A methionine on a helix of the target, a GFA family protein from Mesorhizobium, sat at the centre of the site, with two helices of a 71-residue minibinder lying against it.

Target sequence: MAHEPIDTLGKATRHNMLVKAECSCGNVRYHRSADLMMVFGGGRDPQSLNFSCDRCKPSIKITLLEVHPEHLPKRLMIHKPMKVGGKIEWFVERFRG

Starting binder: SRDLRQMFRNVEGFLRDVIRDGSPQERRQAQRIYDMLRDGLRQGLSVRQMMRILMEAMEMLYELTADNQRQ

All structures and mutation effects described here came from computational prediction, not from measurement.

That methionine, Met38, was surrounded by Asn10 and Val11 from the binder's first helix and Met51, Leu54 and Met55 from its third. Each design was compared with the reference, the best sequence so far, beginning with the starting binder.

## Design 1: V47M

Predicted affinity after V47M stood about level with that of the reference. On helix 3, Val47 had grazed the target's Met82, Lys83 and Val84. Methionine settled against Met82 while binder Arg48 lost its contact there, an apparently even trade that was not kept.

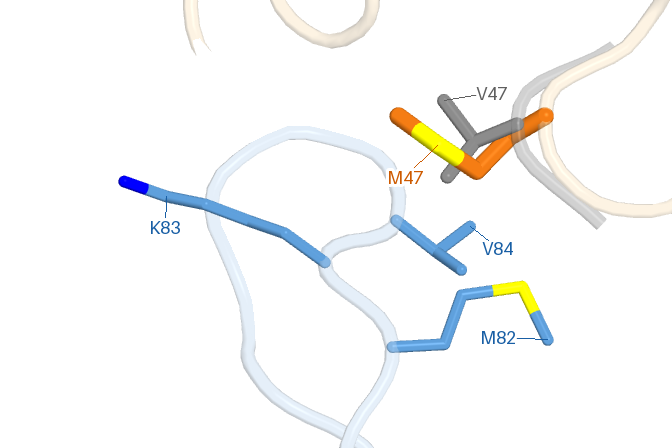
V47M beside target Met82, Lys83 and Val84, with the old side chain gray, the new one orange and target residues blue. The close-ups each come from a single predicted structure, whose polar contacts are dashed; a bond that most other predictions lack is treated as absent in the text.

## Design 2: N10R

Per the model, N10R probably lowered affinity sharply. Asn10 had hydrogen-bonded to the backbone of target Met38 and Val39, and the variant could not be placed reliably. Arginine was likely too long to replace a small amide so close to the target's main chain.

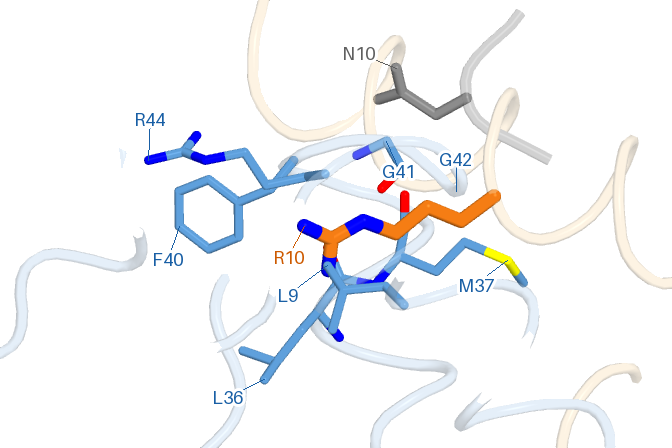
N10R overlaid on the reference pose, near target Met37, Phe40, Gly41 and Gly42.

## Design 3: F14M and R48M

The call for F14M with R48M was that predicted binding fell steeply. Phe14, on helix 1, had rested against target Thr13, Arg14 and Met37, and Arg48, on helix 3, against Met82. No dependable complex emerged, and the two effects could not be separated.

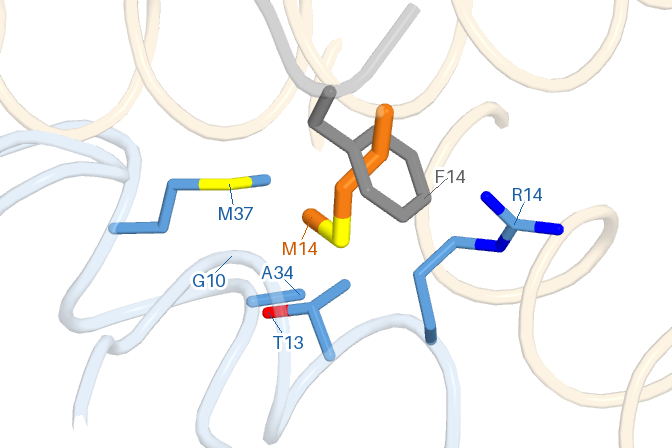
F14M overlaid on the reference pose, near target Thr13, Arg14 and Met37.

## Design 4: D3F and F14L

The computed effect of D3F with F14L was strongly unfavorable for binding. Phenylalanine could not supply Asp3's hydrogen bond to the backbone of target Gly85, and leucine removed the ring at position 14. Either might explain why the binder's placement became uncertain.

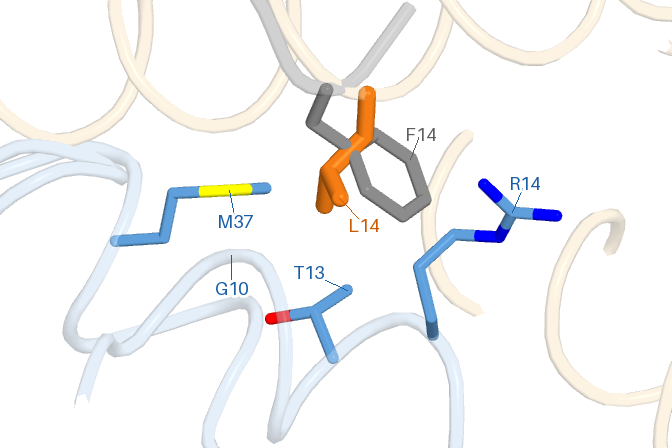
F14L overlaid on the reference pose, near target Gly10, Thr13, Arg14 and Met37.

## Design 5: M7V

With M7V, the reference was expected to be roughly matched as a binder. Both side chains on helix 1 only brushed target Met38. Binder Arg48 and Leu54 lost their contacts at no evident cost, and Met7 stayed.

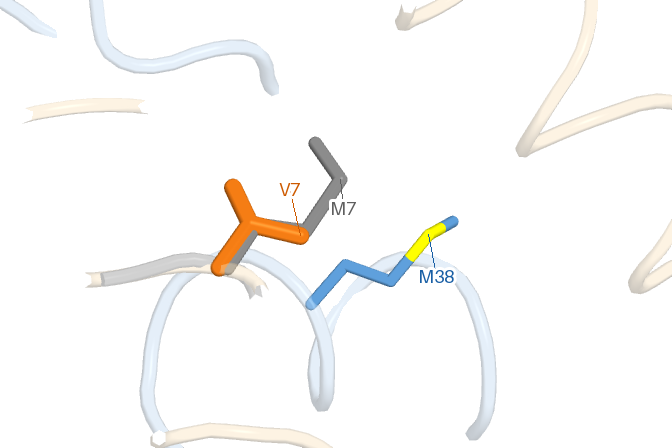
M7V beside target Met38.

## Design 6: F14V and L54M

Predicted affinity after F14V and L54M stood far below that of the reference. The pair shrank Phe14 and altered a residue touching target Met38, leaving no trustworthy pose. Suspicion fell on position 14, though it had not been changed alone.

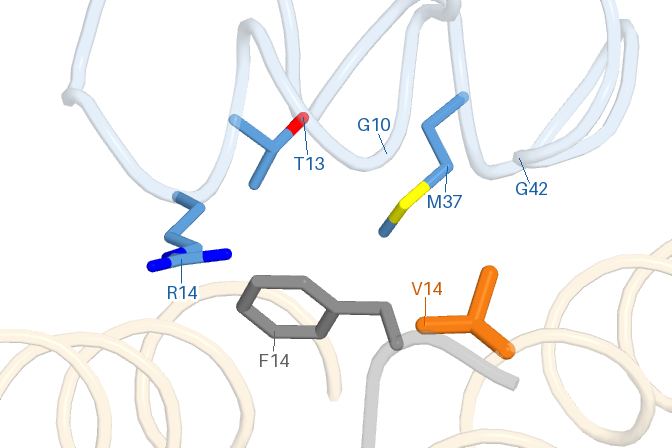
F14V near target Thr13, Arg14 and Met37.

## Design 7: V11Q

According to the model, V11Q probably cut affinity severely. Val11 had nestled against target Met37 and Met38, and glutamine gave no convincing arrangement. A longer, polar side chain presumably fitted poorly between these greasy neighbours.

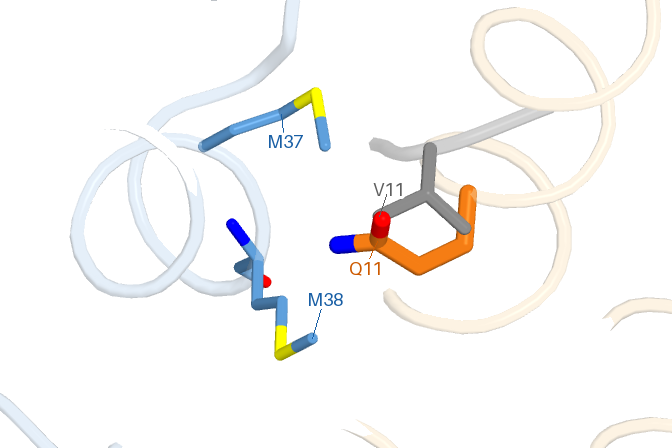
V11Q overlaid on the reference pose, beside target Met37 and Met38.

## Design 8: R48M and L54G

For R48M with L54G, predicted binding was essentially flat. Neither new residue held a target contact, and the binder shifted, losing interactions at Asp3, Met51 and Glu59. In possible compensation, its Leu61 reached target Met38 and its Tyr62 hydrogen-bonded to target Asp35. Neither mutation was kept.

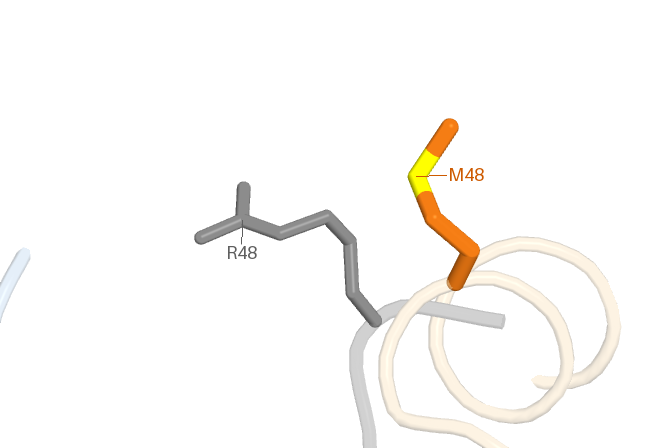
R48M with the old binder overlaid on the new pose and no target residue close enough to draw.

## Design 9: F14L

The modelled effect of F14L alone was highly unfavorable for binding. No reliable pose remained, so this mutation was enough to account for design 4. Leucine is hydrophobic, but probably could not cover target Thr13, Arg14 and Met37 as the flat ring had.

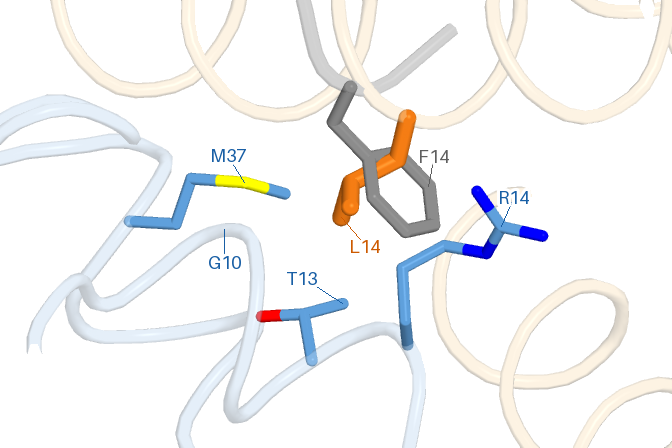
F14L superimposed on the reference pose, beside target Gly10, Thr13, Arg14 and Met37.

## Design 10: V18Y and M55F

Against V18Y with M55F, the reference was predicted to be much the better binder. On helix 1, Tyr18 touched target Arg14 as valine had. Phe55 only skimmed target Asp35, Met38 and Lys80, whereas methionine had lain against Arg32 and Met38. Binder Glu59 also lost its salt bridge to Arg32.

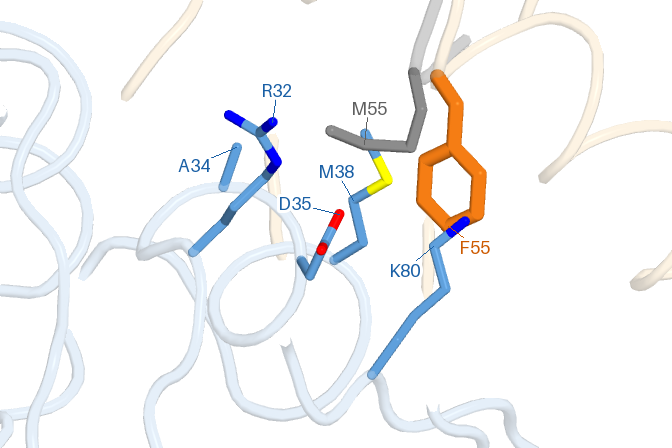
M55F near target Arg32, Asp35, Met38 and Lys80.

## Design 11: F14A and R48E

Computed affinity after F14A and R48E stood far beneath that of the reference. Alanine removed the ring, glutamate reversed a charge beside target Met82, and the complex became uncertain. Given design 9, losing Phe14 was a plausible cause.

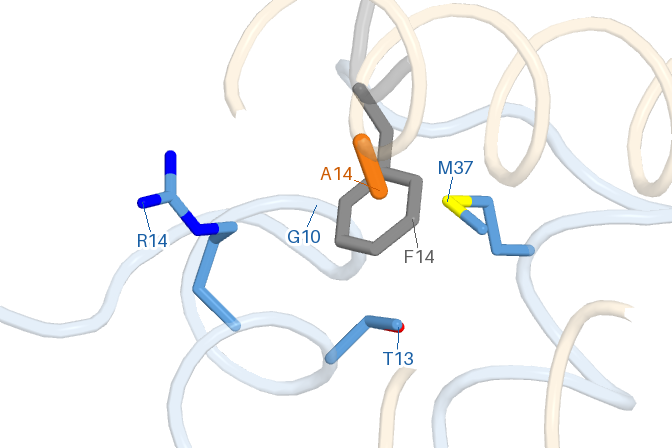
F14A overlaid on the reference pose, near target Thr13, Arg14 and Met37.

## Design 12: M55F

Per the model, M55F alone probably left affinity about unchanged. The ring gave up target Arg32 but lay against Asp35, Met38, Lys80 and Phe91, and binder Tyr62 gained a backbone hydrogen bond to target Asn16. The loss in design 10 therefore seemed to come from V18Y or the combination. Met55 was retained.

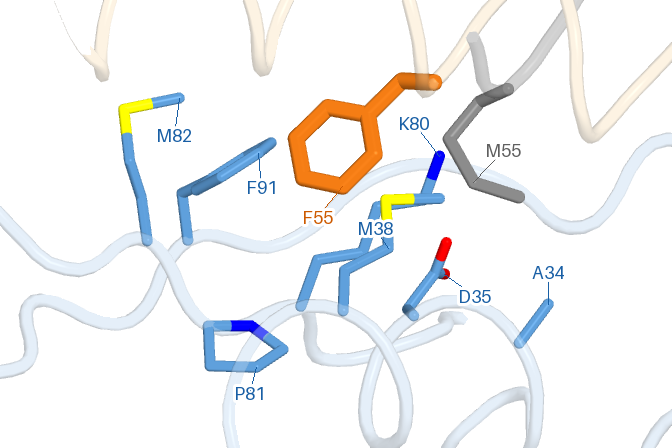
M55F among target Asp35, Met38, Lys80 and Phe91.

## Design 13: L41M

The call for L41M was that predicted binding stayed flat. Position 41, on helix 2, had no lasting target contact with either side chain. The salt bridge from binder Glu59 to target Arg32 disappeared, suggesting that it mattered little. The reference was unchanged.

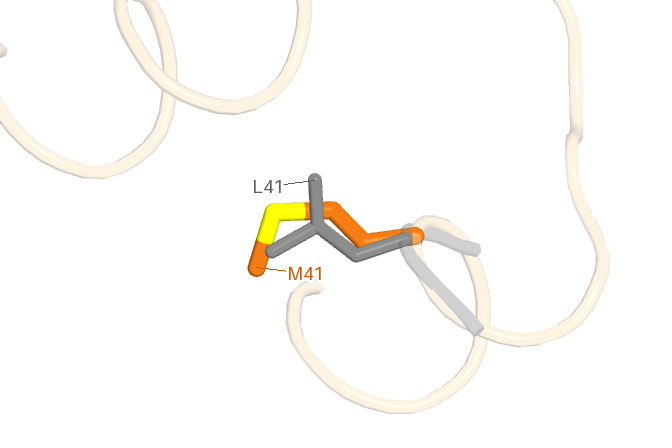
L41M, with no target residue close enough to draw.

## Design 14: Y34F and L54I

The predicted effect of Y34F with L54I was favorable for binding. Position 34, on helix 2, stayed out of the interface, while Ile54 preserved leucine's contact with target Met38. Binder Tyr62 gained a hydrogen bond to the backbone of target Thr13, and Glu59 lost its bridge to target Arg32. Subtle repacking may have helped, but neither mutation could be credited alone. Both entered the new reference.

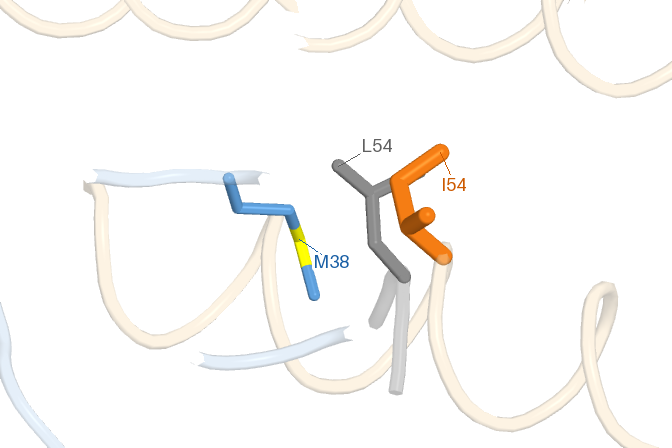
L54I beside target Met38.

## Design 15: G13A

With G13A, the reference was expected to be outperformed as a binder. Neither residue steadily touched the target, so direct contact did not explain the gain. Alanine favors helices more than glycine does and may have steadied helix 1.

The pose shifted: binder Asp3 reached target Lys83 and the Gly86 backbone, and binder Met7 met target Val39, while the binder's Asn10, Arg48 and Met51 gave up some contact. G13A was carried forward.

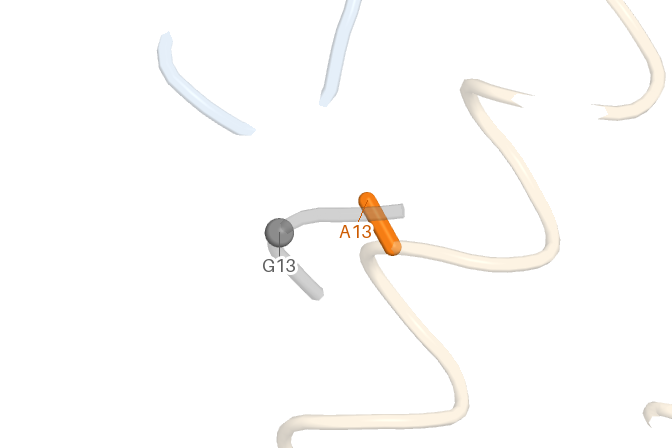
G13A, with no target residue near enough to show.

## Design 16: M58K

Predicted affinity after M58K stood below that of the new reference. On helix 3, Met58 had covered target Ala34 and Met38. Lysine kept only Met38 and brought a positive charge near target Lys80, probably causing repulsion. Binder Met7 and Ile54 also lost packing.

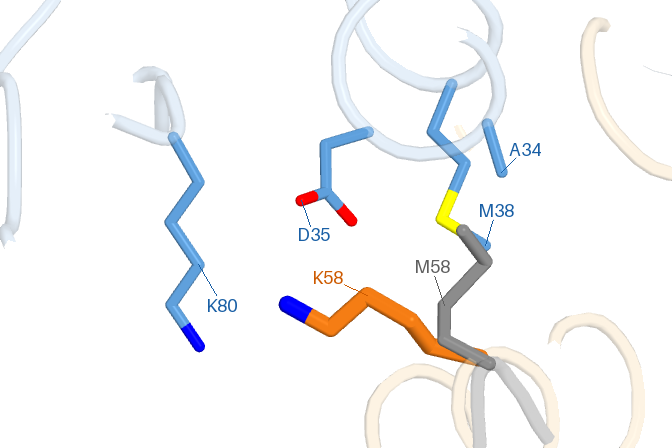
M58K near target Ala34, Asp35, Met38 and Lys80.

## Design 17: D17E and L61H

By the model's account, D17E with L61H probably reduced affinity greatly. Asp17 had lightly touched target Arg14, and Leu61 target Thr13, Ala34 and Met37, but neither replacement stayed in contact. Arg14 switched its salt bridge from binder Asp21 to Glu26, and binder Tyr62 lost its packing with target Ala34 and hydrogen bond to Asp35. These indirect changes may have caused much of the drop.

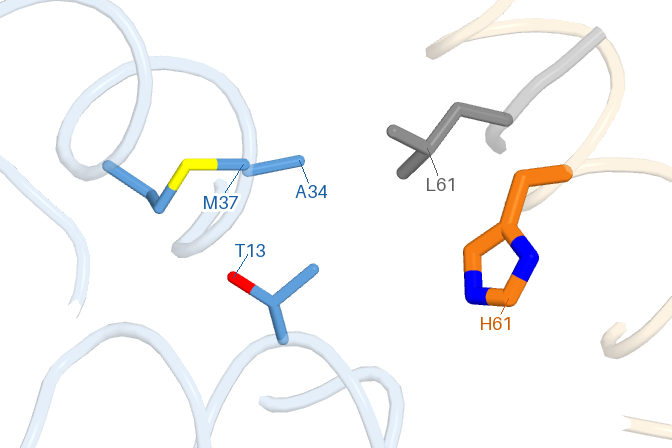
L61H near target Thr13, Ala34 and Met37.

## Design 18: F14G

For F14G, predicted binding was down. Glycine left only glancing contacts where the ring had covered target Gly10, Thr13, Arg14 and Met37. The binder moved, engaging target Gly42 but losing Asp3's hydrogen bonds. The penalty was milder than that of F14L, perhaps because this reference could better accommodate a shift.

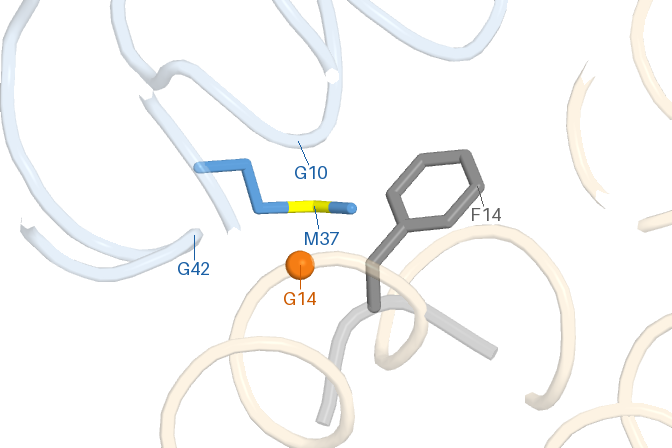
F14G with the old binder overlaid on the new pose, near target Gly10, Met37 and Gly42.

## Design 19: M7V and F14Y

The computed effect of M7V with F14Y was heavily unfavorable for binding. Val7 kept target Met38 but lost Val39 and Met82, while Tyr14 kept the ring's partners except target Gly10. The pose shifted, and binder Tyr62 left target Asp35. The added hydroxyl may have fitted badly, but Met7 also had more to lose than in design 5.

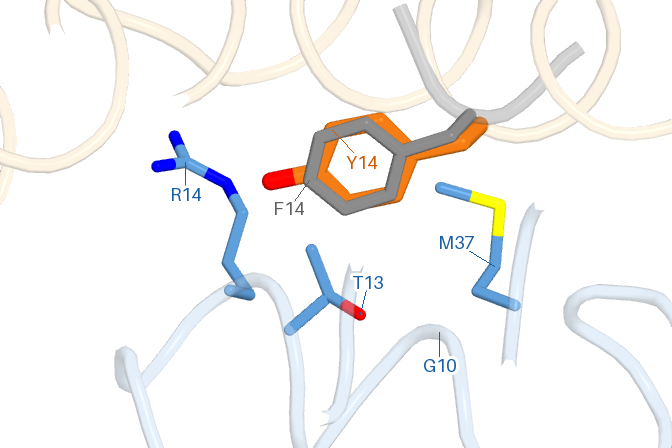
F14Y beside target Gly10, Thr13, Arg14 and Met37.

## What the predictions favored

The best sequence was design 15, which carried G13A, Y34F and L54I and was predicted to bind far better than the start.

Final binder: SRDLRQMFRNVEAFLRDVIRDGSPQERRQAQRIFDMLRDGLRQGLSVRQMMRIIMEAMEMLYELTADNQRQ

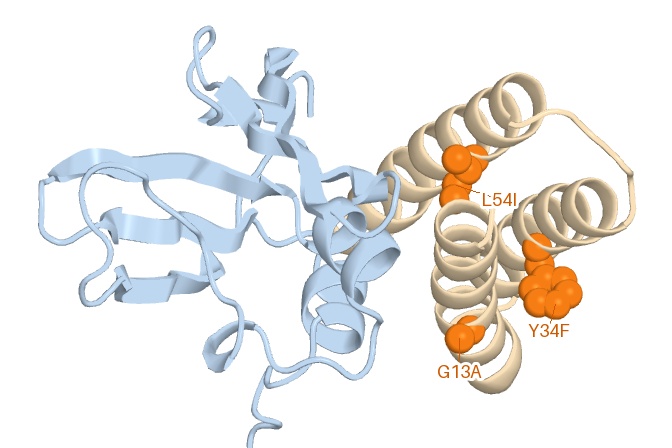
The final complex, with the target pale blue, the binder pale orange and the G13A, Y34F and L54I side chains as orange spheres.

The predictions favored a hydrophobic collar around target Met38, formed by binder Met7, Val11, Ile54 and Met58, with Met51 against target Met82. They preferred phenylalanine at binder position 14 over every replacement tried, and alanine over glycine at 13.

Polar residues completed the interface. Short side chains at binder Asp3 and Asn10 hydrogen-bonded to the target's backbone, and acidic Asp21 paired with target Arg14. On helix 3, Tyr62 bonded to target Asp35, and Thr65 and Gln69 to target Asn16.

The changes tried at binder positions 41, 47, 48 and 55 could leave predicted binding level, but brought no gain. The predictions argued against replacing Phe14, putting a long charged residue at 10 or a polar one at 11, and placing a positive charge at 58 beside target Lys80.